# Mutating a minibinder against a C2 domain-containing protein

The target is a C2 domain-containing protein from Putridiphycobacter roseus, possibly a single domain of it.

Target sequence: MFTACQKKGCQTIYAINYSPSAEKQDGSCIYYTKGNISKIELSNFPKMDLNNEPWDADSPADIFIRYTDSMDVVKYQTAELVDVNDVVSWIFPLPIGFNKNEGVVYFKVYEADDFTVESMGIIPLDFDAYMHEANNELNKYPDSIMVSQDEIELKIFVDWTV

Starting binder sequence: QSLEYFRRQFERSRRRARELKVDKHDPNGNAFRNLFFRFWGALETLEQAEARGADGSEVREQLERLLAAMQEQLEILEAQ

Structure prediction before any mutation:
Amino acid sequence: MFTACQKKGCQTIYAINYSPSAEKQDGSCIYYTKGNISKIELSNFPKMDLNNEPWDADSPADIFIRYTDSMDVVKYQTAELVDVNDVVSWIFPLPIGFNKNEGVVYFKVYEADDFTVESMGIIPLDFDAYMHEANNELNKYPDSIMVSQDEIELKIFVDWTV
Amino acid sequence: QSLEYFRRQFERSRRRARELKVDKHDPNGNAFRNLFFRFWGALETLEQAEARGADGSEVREQLERLLAAMQEQLEILEAQ
């Protein structure tokens, strides 16, 4: 009678090295702990300021984003996009990196006019919510994250890494 | 350089850009605008660092680089 060896591997379905043929968990599970933002898409923003007036009397809004950590330290700022009327995006050839356990970050959206700035809104994001092996209802390591607040809708494109 | 020095350079650069009527649709004008808004963000970071008593040396280096780039861009705009 032959004693068959059990196949060992990662049995956790959300690990990047999940082995569906593994019969025994061996502690080999690997997870992404870092990510890089390669693109931000803006699909909606407030059309009027807090006084219910157009952001710019004679043209569409000019828009940029500041990315900050939880202490409001600016980590990155996008180029200004001029005369935004529709869905626009910023592509980052040098992606913006983040790590697991860095806390909530902020995407602060600004309108620029005549060398002044006005806030359109602030969107918080906790990337850790997309990196844990918990809750099956949460999409882990998604290619993009949709976030919205204050009539602002962003799609954050992420390349996850170990 | 002090926070007050950078605040003065901020206001000076803004005033000069307004006098030149820098055009956001001109590539050189847009380049200056992007540097200016980045300088503003770094200035706010320095303000926060000093309010907390934190080390501001890295952001001061960033402000010096952005200031130099803005001044070069203003020279280009003045020449056109």
């Amino acid at each position: 009678m032959f004693t068959a060896c059990q196949k060992k591997g990662c049995q956790t379905i959300y690990a990047i090295n999940y082995s569906p043929s593994a019969e025994k968990q061996d502690g080999s599970c690997i997870y992404y702990t870092k990510g890089n933002i390669s693109k931000i898409e803006l699909s909606n923003f407030p059309k009027m300021d807090l006084n219910n007036e157009p952001w710019d009397a004679d043209s569409p809004a000019d828009i940029f984003i500041r990315y900050t950590d939880s202490m409001d330290v600016v980590k990155y700022q996008t180029a200004e996009l001029v005369d935004v009327n529709d869905v626009v995006s910023w592509i980052f050839p040098l992606p913006i990196g983040f790590n697991k356990n860095e806390g909530v970050v902020y995407f602060k959206v600004y309108e620029a006019d005549d060398f002044t700035v006005e806030s359109m809104g602030i969107i918080p994001l906790d990337f850790d919510a997309y990196m844990h092996e918990a809750n099956n209802e949460l999409n882990k390591y998604p290619d993009s994250i949709m976030v919205s607040q204050d009539e602002i809708e962003l799609k954050i494109f992420v390349d996850w890494t170990v | 350089q002090s926070l007050e020095y950078f605040r003065r350079q901020f206001e000076r650069s803004r005033r000069r850009a307004r006098e030149l009527k820098v055009d956001k649709h001109d590539p050189n004008g847009n380049a200056f605008r992007n540097l200016f808004f980045r300088f503003w963000g770094a200035l706010e970071t320095l303000e926060q660092a000093e309010a907390r008593g934190a080390d501001g040396s890295e952001v001061r280096e960033q402000l010096e680089r952005l200031l130099a780039a803005m001044q070069e861009q203003l020279e280009i705009l003045e020449a056109q």

Every structure and effect described here is a computed prediction, with no experimental confirmation.

## 1. R14K

The predicted effect of R14K on binding is unfavorable relative to the starting design, which remains the baseline. Binder Arg14, in helix 1, rests against target Phe115 and hydrogen bonds to its backbone. Lysine keeps the charge and the packing but loses the hydrogen bond, which may account for the cost in this sequence context.

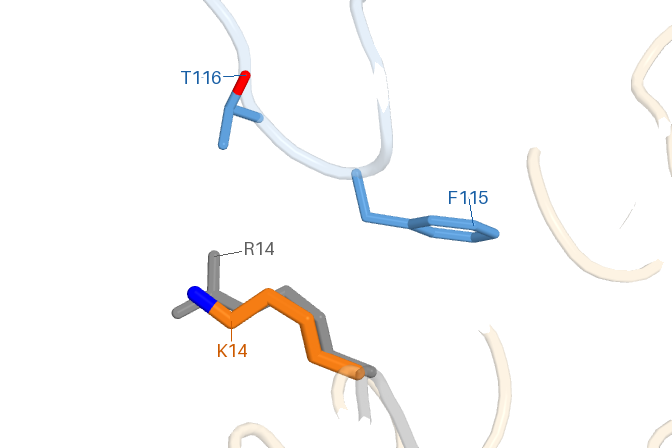
R14K beside target Phe115 and Thr116, with the old side chain gray, the new one orange and target residues blue. The close-ups each come from a single predicted structure, whose polar contacts are dashed; the text counts only contacts that most of the models share.

## 2. R14K/R52K

If the binder acquires R14K/R52K, the complex is expected to be less stable. Binder Lys14 again lacks the bond to the backbone of target Phe115. In helix 2, binder Arg52 lies against target Met71, which the shorter lysine only grazes. Both charges survive, so side-chain shape may be responsible, although the share due to R52K is unclear. Neither mutation is kept.

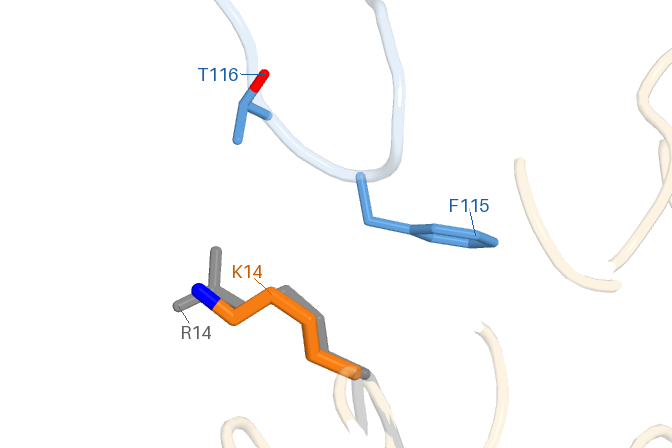
The R14K site with target Phe115 and Thr116.

## 3. F36Y/G41S

F36Y/G41S is predicted to be a setback and is dropped. Binder Tyr36 stays against target Phe115 and adds a hydrogen bond to its backbone, while Ser41 makes fuller contact with target Arg66 than glycine does. Elsewhere, binder Arg14 loses its own bond to that backbone, and Arg52 leaves target Met71. The new contacts apparently fail to repay those losses.

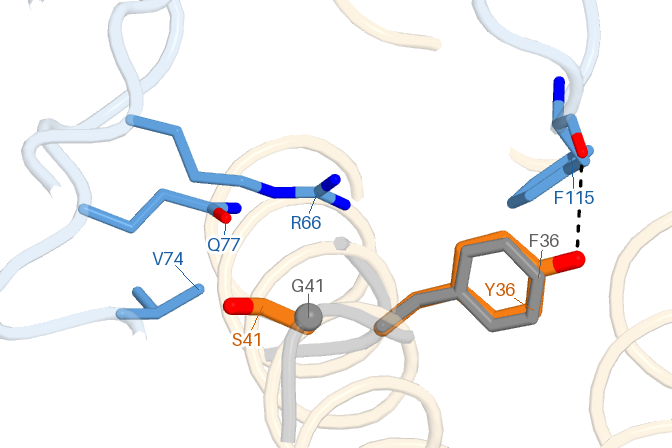
G41S and F36Y with target Arg66, Val74, Gln77 and Phe115.

## 4. V22A/T45G

Against the target, V22A/T45G is predicted to perform worse than the baseline, which stands. Binder Val22 sits in the loop after helix 1 and touches target Phe115, as does the smaller alanine. In helix 2, Gly45 gives up threonine's faint contact with target Val73 and Val74. Less buried surface or glycine's tendency to loosen a helix could each contribute.

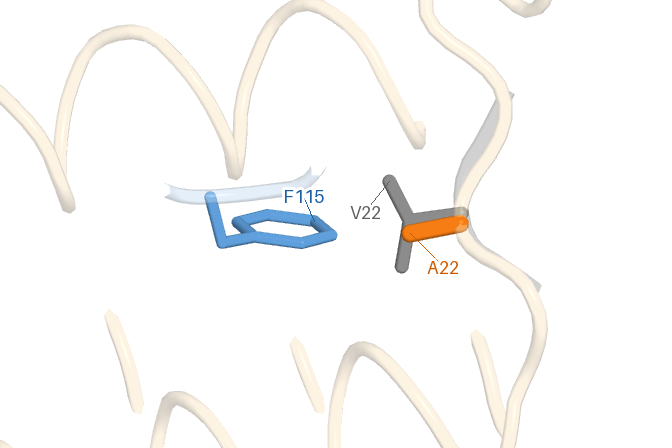
V22A next to target Phe115.

## 5. A17Q/F36M

A17Q/F36M yields a binder expected to grip the target far less firmly than the baseline. Binder Ala17 and Phe36 meet target Phe115 from helices 1 and 2, respectively. The variant cannot be placed reliably on the target, so its contacts are unknown. A larger polar glutamine and a flexible methionine might disrupt the pocket around that ring. Both are discarded.

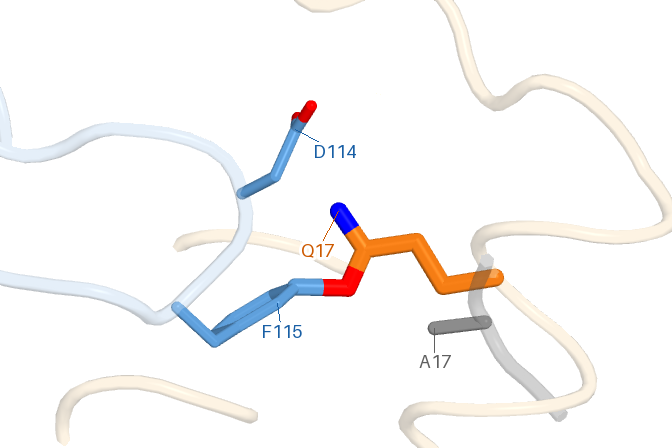
A17Q near target Asp114 and Phe115.

## 6. F37M

Benchmarked against the baseline, F37M ranks far lower for predicted binding. Binder Phe37, in helix 2, fills a hydrophobic patch formed by target Phe64, Ala112, Phe115 and Val117. Met37 retains the hydrogen bonds from its backbone to target Arg66 and Gln77, but within the patch reaches only Phe64 and Val117. A broad, flat ring seems necessary to cover this surface, and phenylalanine stays.

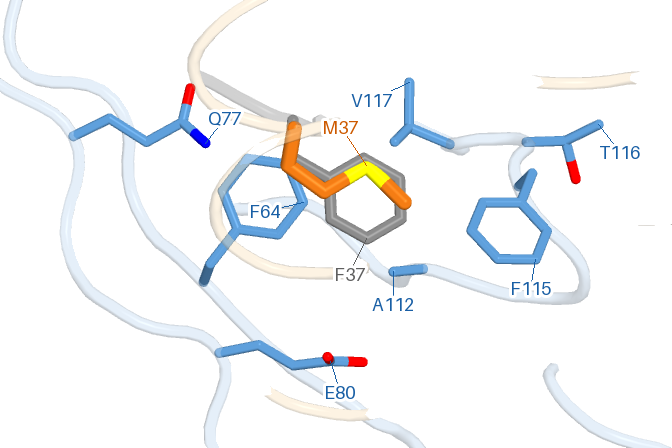
F37M among target residues including Phe64, Ala112, Phe115 and Val117.

## 7. R33L

The computed effect of R33L on binding is strongly unfavorable. Binder Arg33, in helix 2, forms salt bridges with target Asp62 and Glu80 while leaning on target Phe115. The leucine variant has no dependable bound arrangement. Leucine offers hydrophobic surface but cannot pair with carboxylates, so the missing charge is a plausible cause. Arginine is retained.

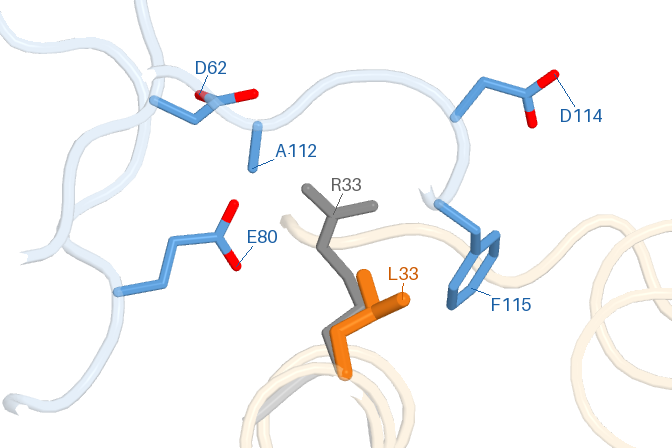
R33L, laid onto the earlier design's pose, with target Asp62, Glu80 and Phe115.

## 8. F36L/F37M

With F36L/F37M in the binder, the complex is expected to be far less stable. Binder Leu36 still touches target Phe115, but Met37 again misses target Ala112 and Phe115. Binder Trp40 trades target Thr116 for Phe64 and Tyr110, and binder Arg38 leaves target Gln77. Target Arg66 gains a bond to the backbone of binder Gly41 but loses its bond to position 37 and its salt bridge with binder Glu44. F37M alone is already very costly, so the role of F36L is unresolved. The pair is rejected.

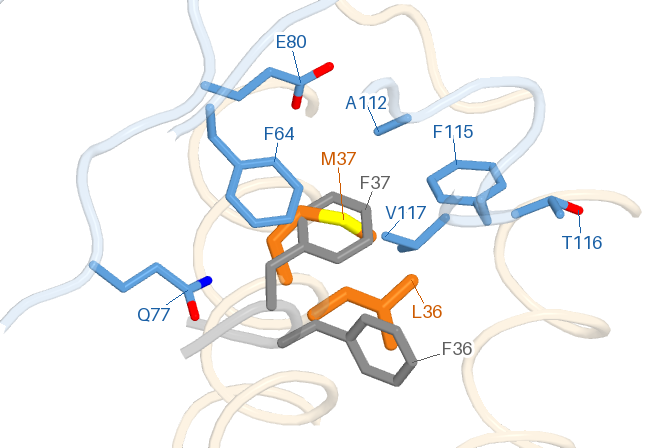
F37M and F36L with target Phe64, Ala112, Phe115 and Val117.

## 9. R38F

R38F is predicted to be an improvement and becomes the baseline. Binder Arg38, in helix 2, contacts only target Gln77 and forms no salt bridge with the target. Phenylalanine extends that contact across target Thr78 and Ala79, and binder Asn30 gains a hydrogen bond to target Glu80. The ring probably covers this stretch better than a flexible charged side chain can.

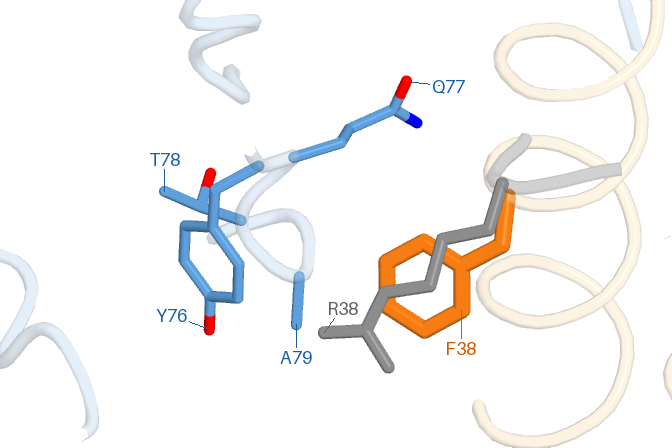
R38F alongside target Tyr76, Gln77, Thr78 and Ala79.

## 10. A17G/F32Y

Against the target, A17G/F32Y is predicted to outperform the baseline, and both mutations are carried forward with R38F. Binder Gly17 only brushes target Phe115, where alanine makes full contact, while Tyr32 in helix 2 keeps an aromatic ring against it. Binder Arg33 gains a hydrogen bond to the backbone of target Asp113, and binder Gln48 loses contact with target Asp72. Extra room may let the target loop settle differently, but neither mutation can be credited alone.

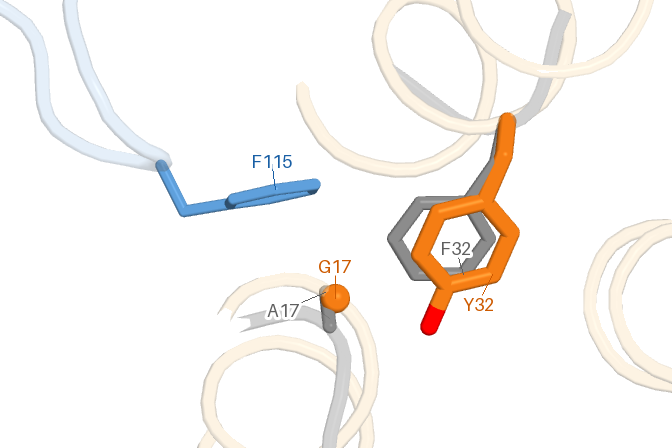
F32Y and A17G around target Phe115.

## 11. F36I/T45A

F36I/T45A gives a binder whose modelled grip is weaker than the baseline's. In the baseline, binder Thr45 sits against target Val73 and hydrogen bonds to the backbone of Val74; alanine does neither. Binder Ile36 still meets target Phe115, binder Phe37 adds contact with target Glu80, and Trp40 shifts from target Thr116 to Phe64 and Arg66. Contacts with target Asp113 and Met71 disappear. Either the lost threonine or repacking around the branched isoleucine could be responsible, and neither mutation is adopted.

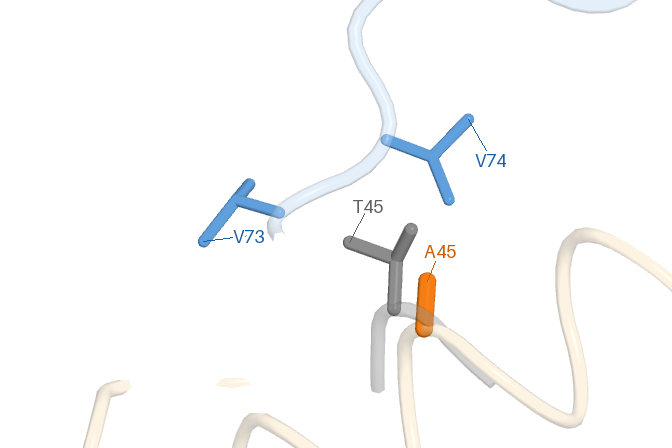
T45A beside target Val73 and Val74.

## 12. N34V

Compared with the baseline, N34V ranks far lower for computed binding. Binder Asn34, in helix 2, touches target Ala79 and hydrogen bonds to the backbone of Glu80. Valine preserves the packing but has no polar group for the bond. Binder Arg33, Thr45 and Arg52 also lose contacts with target Asp113, Val73 and Met71, respectively. The amide may help hold the helix in register, and it stays.

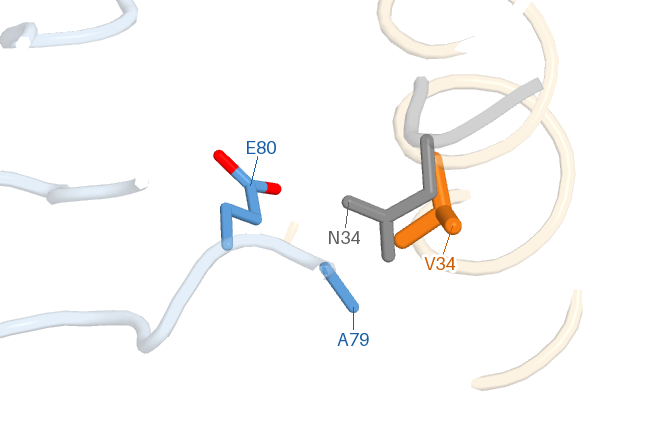
N34V with target Ala79 and Glu80.

## 13. R14F

R14F has an unfavorable predicted effect on binding and is set aside. Binder Phe14 replaces arginine's hydrogen bond to the backbone of target Phe115 with packing against that residue. Binder Arg18 adds packing against target Asp114, while Thr45 slips off target Val73. An aromatic ring seems a poorer fit than a long cationic side chain beside this acidic loop.

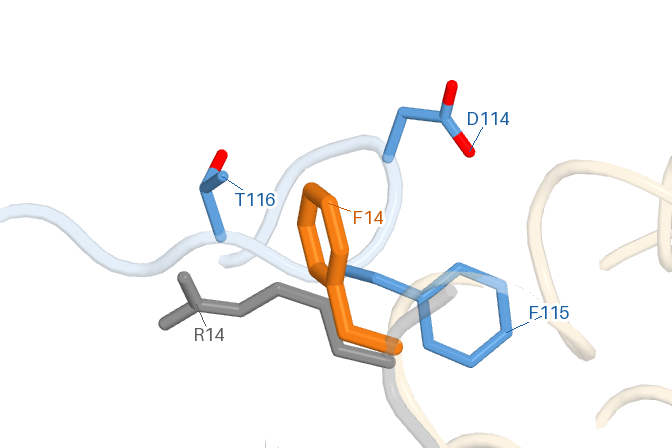
R14F near target Asp114, Phe115 and Thr116.

## 14. K24Y

Should the binder acquire K24Y, the complex is predicted to be much less stable. From the binder's loop, Lys24 forms salt bridges with target Asp56, Asp62 and Asp83, hydrogen bonds to Ser59 and touches Val82. No trustworthy placement emerges for the variant. A bulky neutral tyrosine presumably cannot replace a compact positive group amid these carboxylates, so lysine remains.

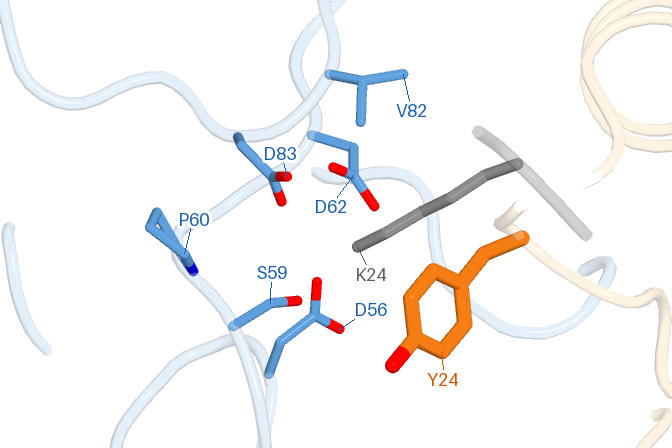
K24Y, laid onto the earlier design's pose, with target Asp56, Ser59, Asp62 and Asp83.

## 15. R18G/F36L

R18G/F36L is expected to be a large setback, leaving the baseline unchanged. Binder Arg18, in helix 1, holds target Asp114 through a salt bridge and a bond to its backbone, and also lies against Phe115. Glycine keeps only a glancing contact with that ring, which binder Leu36 still touches. Contacts with target Asp113, Thr116 and Val73 are lost too. Removing the arginine is a plausible cause, though F36L may contribute.

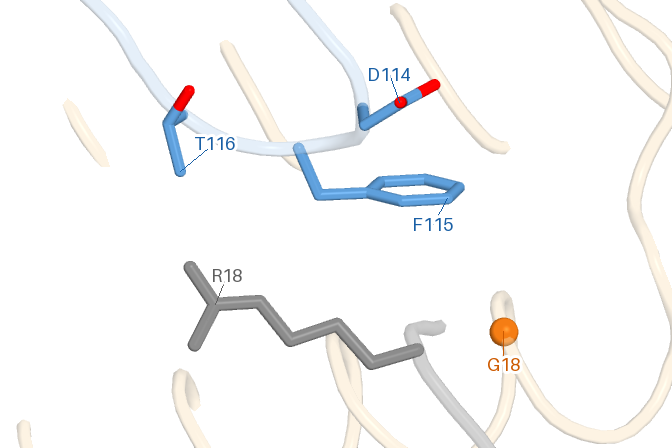
R18G with target Asp114, Phe115 and Thr116.

## 16. F36Y/F38W

Against the target, F36Y/F38W is predicted to fare far worse than the baseline. Binder Tyr36 and Trp38 add hydrogen bonds to the target backbone at Phe115 and Gln77, respectively. However, tryptophan no longer covers target Thr78 and Ala79, and binder Arg33 loses its bond to target Asp113. Fit may matter more here than added hydrogen bonds. Both phenylalanines are kept.

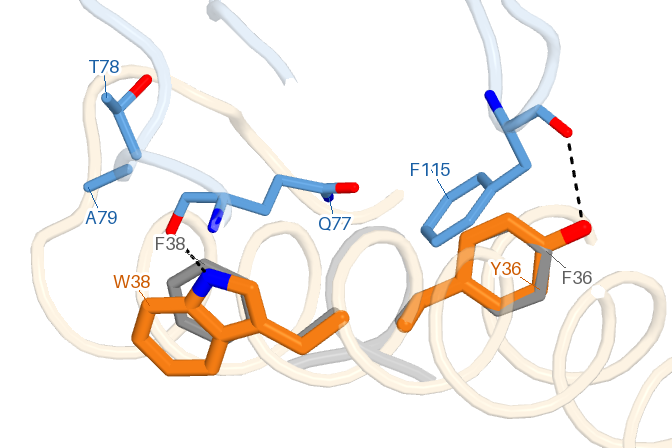
F38W and F36Y with target Gln77, Thr78, Ala79 and Phe115.

## 17. N34I/Q48W

N34I/Q48W yields a binder predicted to hold the target far less firmly than the baseline. Binder Ile34 loses asparagine's contacts with target Ala79 and Glu80. Farther along helix 2, Gln48 only skims target Met71 and Asp72, and tryptophan finds no consistent partner. The binder also docks differently. As with N34V, losing the amide may unseat the helix, though Q48W could add to the effect. The variant is dropped.

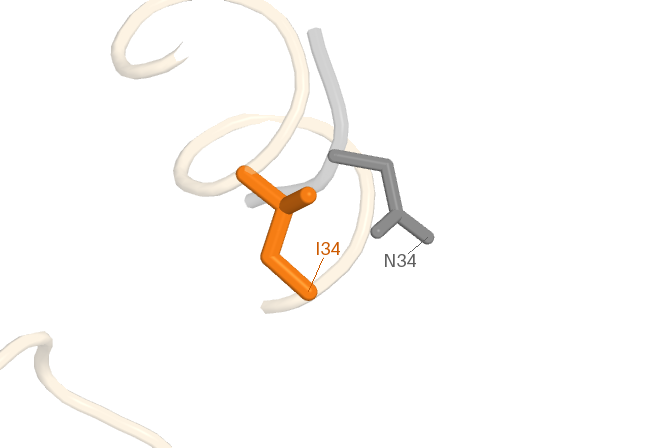
N34I, with the old binder laid onto the new pose and no target residue close enough to draw.

## 18. R14K

Benchmarked against the current baseline, R14K ranks about equally for predicted binding and is not adopted. Binder Lys14 rests against target Phe115 instead of bonding to its backbone, and binder Arg33 loses its bond to target Asp113. The same mutation is unfavorable in the starting design, so its cost appears to depend on the surrounding sequence. The contacts do not explain the difference.

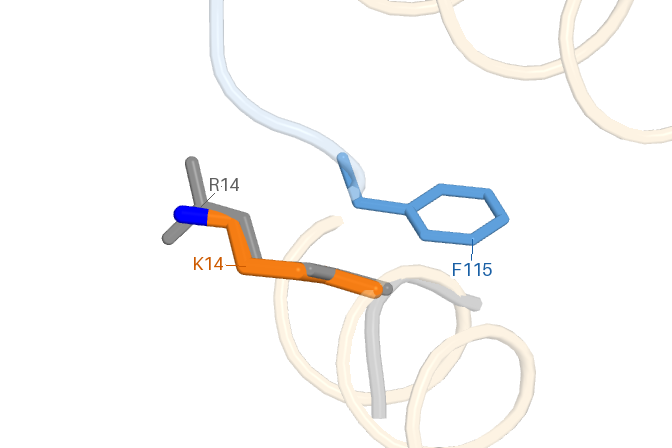
R14K beside target Phe115.

## The final design

The best design carries A17G/F32Y/R38F and ranks far above the starting binder for predicted binding.

Final binder sequence: QSLEYFRRQFERSRRRGRELKVDKHDPNGNAYRNLFFFFWGALETLEQAEARGADGSEVREQLERLLAAMQEQLEILEAQ

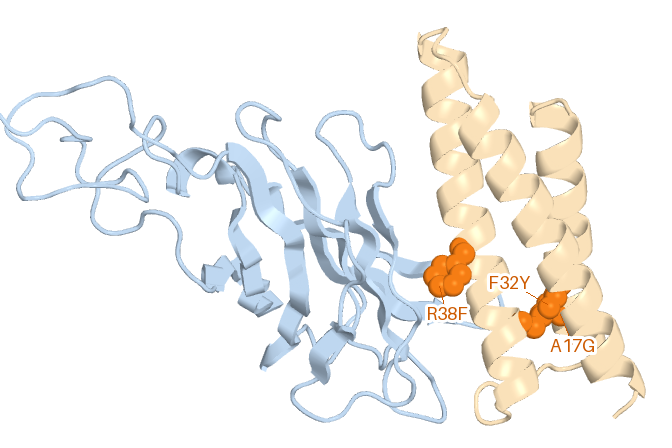
The whole final complex, with the target pale blue, the binder pale orange and side chains that differ from the start as orange spheres.

## What this target wants from a binder

The predictions favor positive charge facing the target's acidic residues: binder Lys24 among target Asp56, Asp62 and Asp83, and binder Arg33 between target Asp62 and Glu80. Binder Arg18 against target Asp114 probably belongs in this group, although it is changed only in a double mutation. At binder position 14, arginine is suitable, and lysine is tolerated in the final sequence.

Along helix 2, the predictions favor Phe37 on the hydrophobic patch around target Phe64 and Val117, Phe38 across target Gln77 to Ala79, and Asn34 bonded to the backbone of target Glu80. Target Phe115 is the hub, surrounded by binder Arg18, Val22, Tyr32, Arg33, Phe36 and Phe37. Binder Gly17 and Tyr32 are favored as a pair. Keeping binder Phe36 and Thr45 looks prudent, though that evidence also comes only from double mutations.

The predictions argue against uncharged replacements at binder positions 24 and 33, branched hydrophobic residues at 34, and methionine at 37. They also suggest avoiding new hydrogen bonds that come at the expense of existing packing and polar contacts.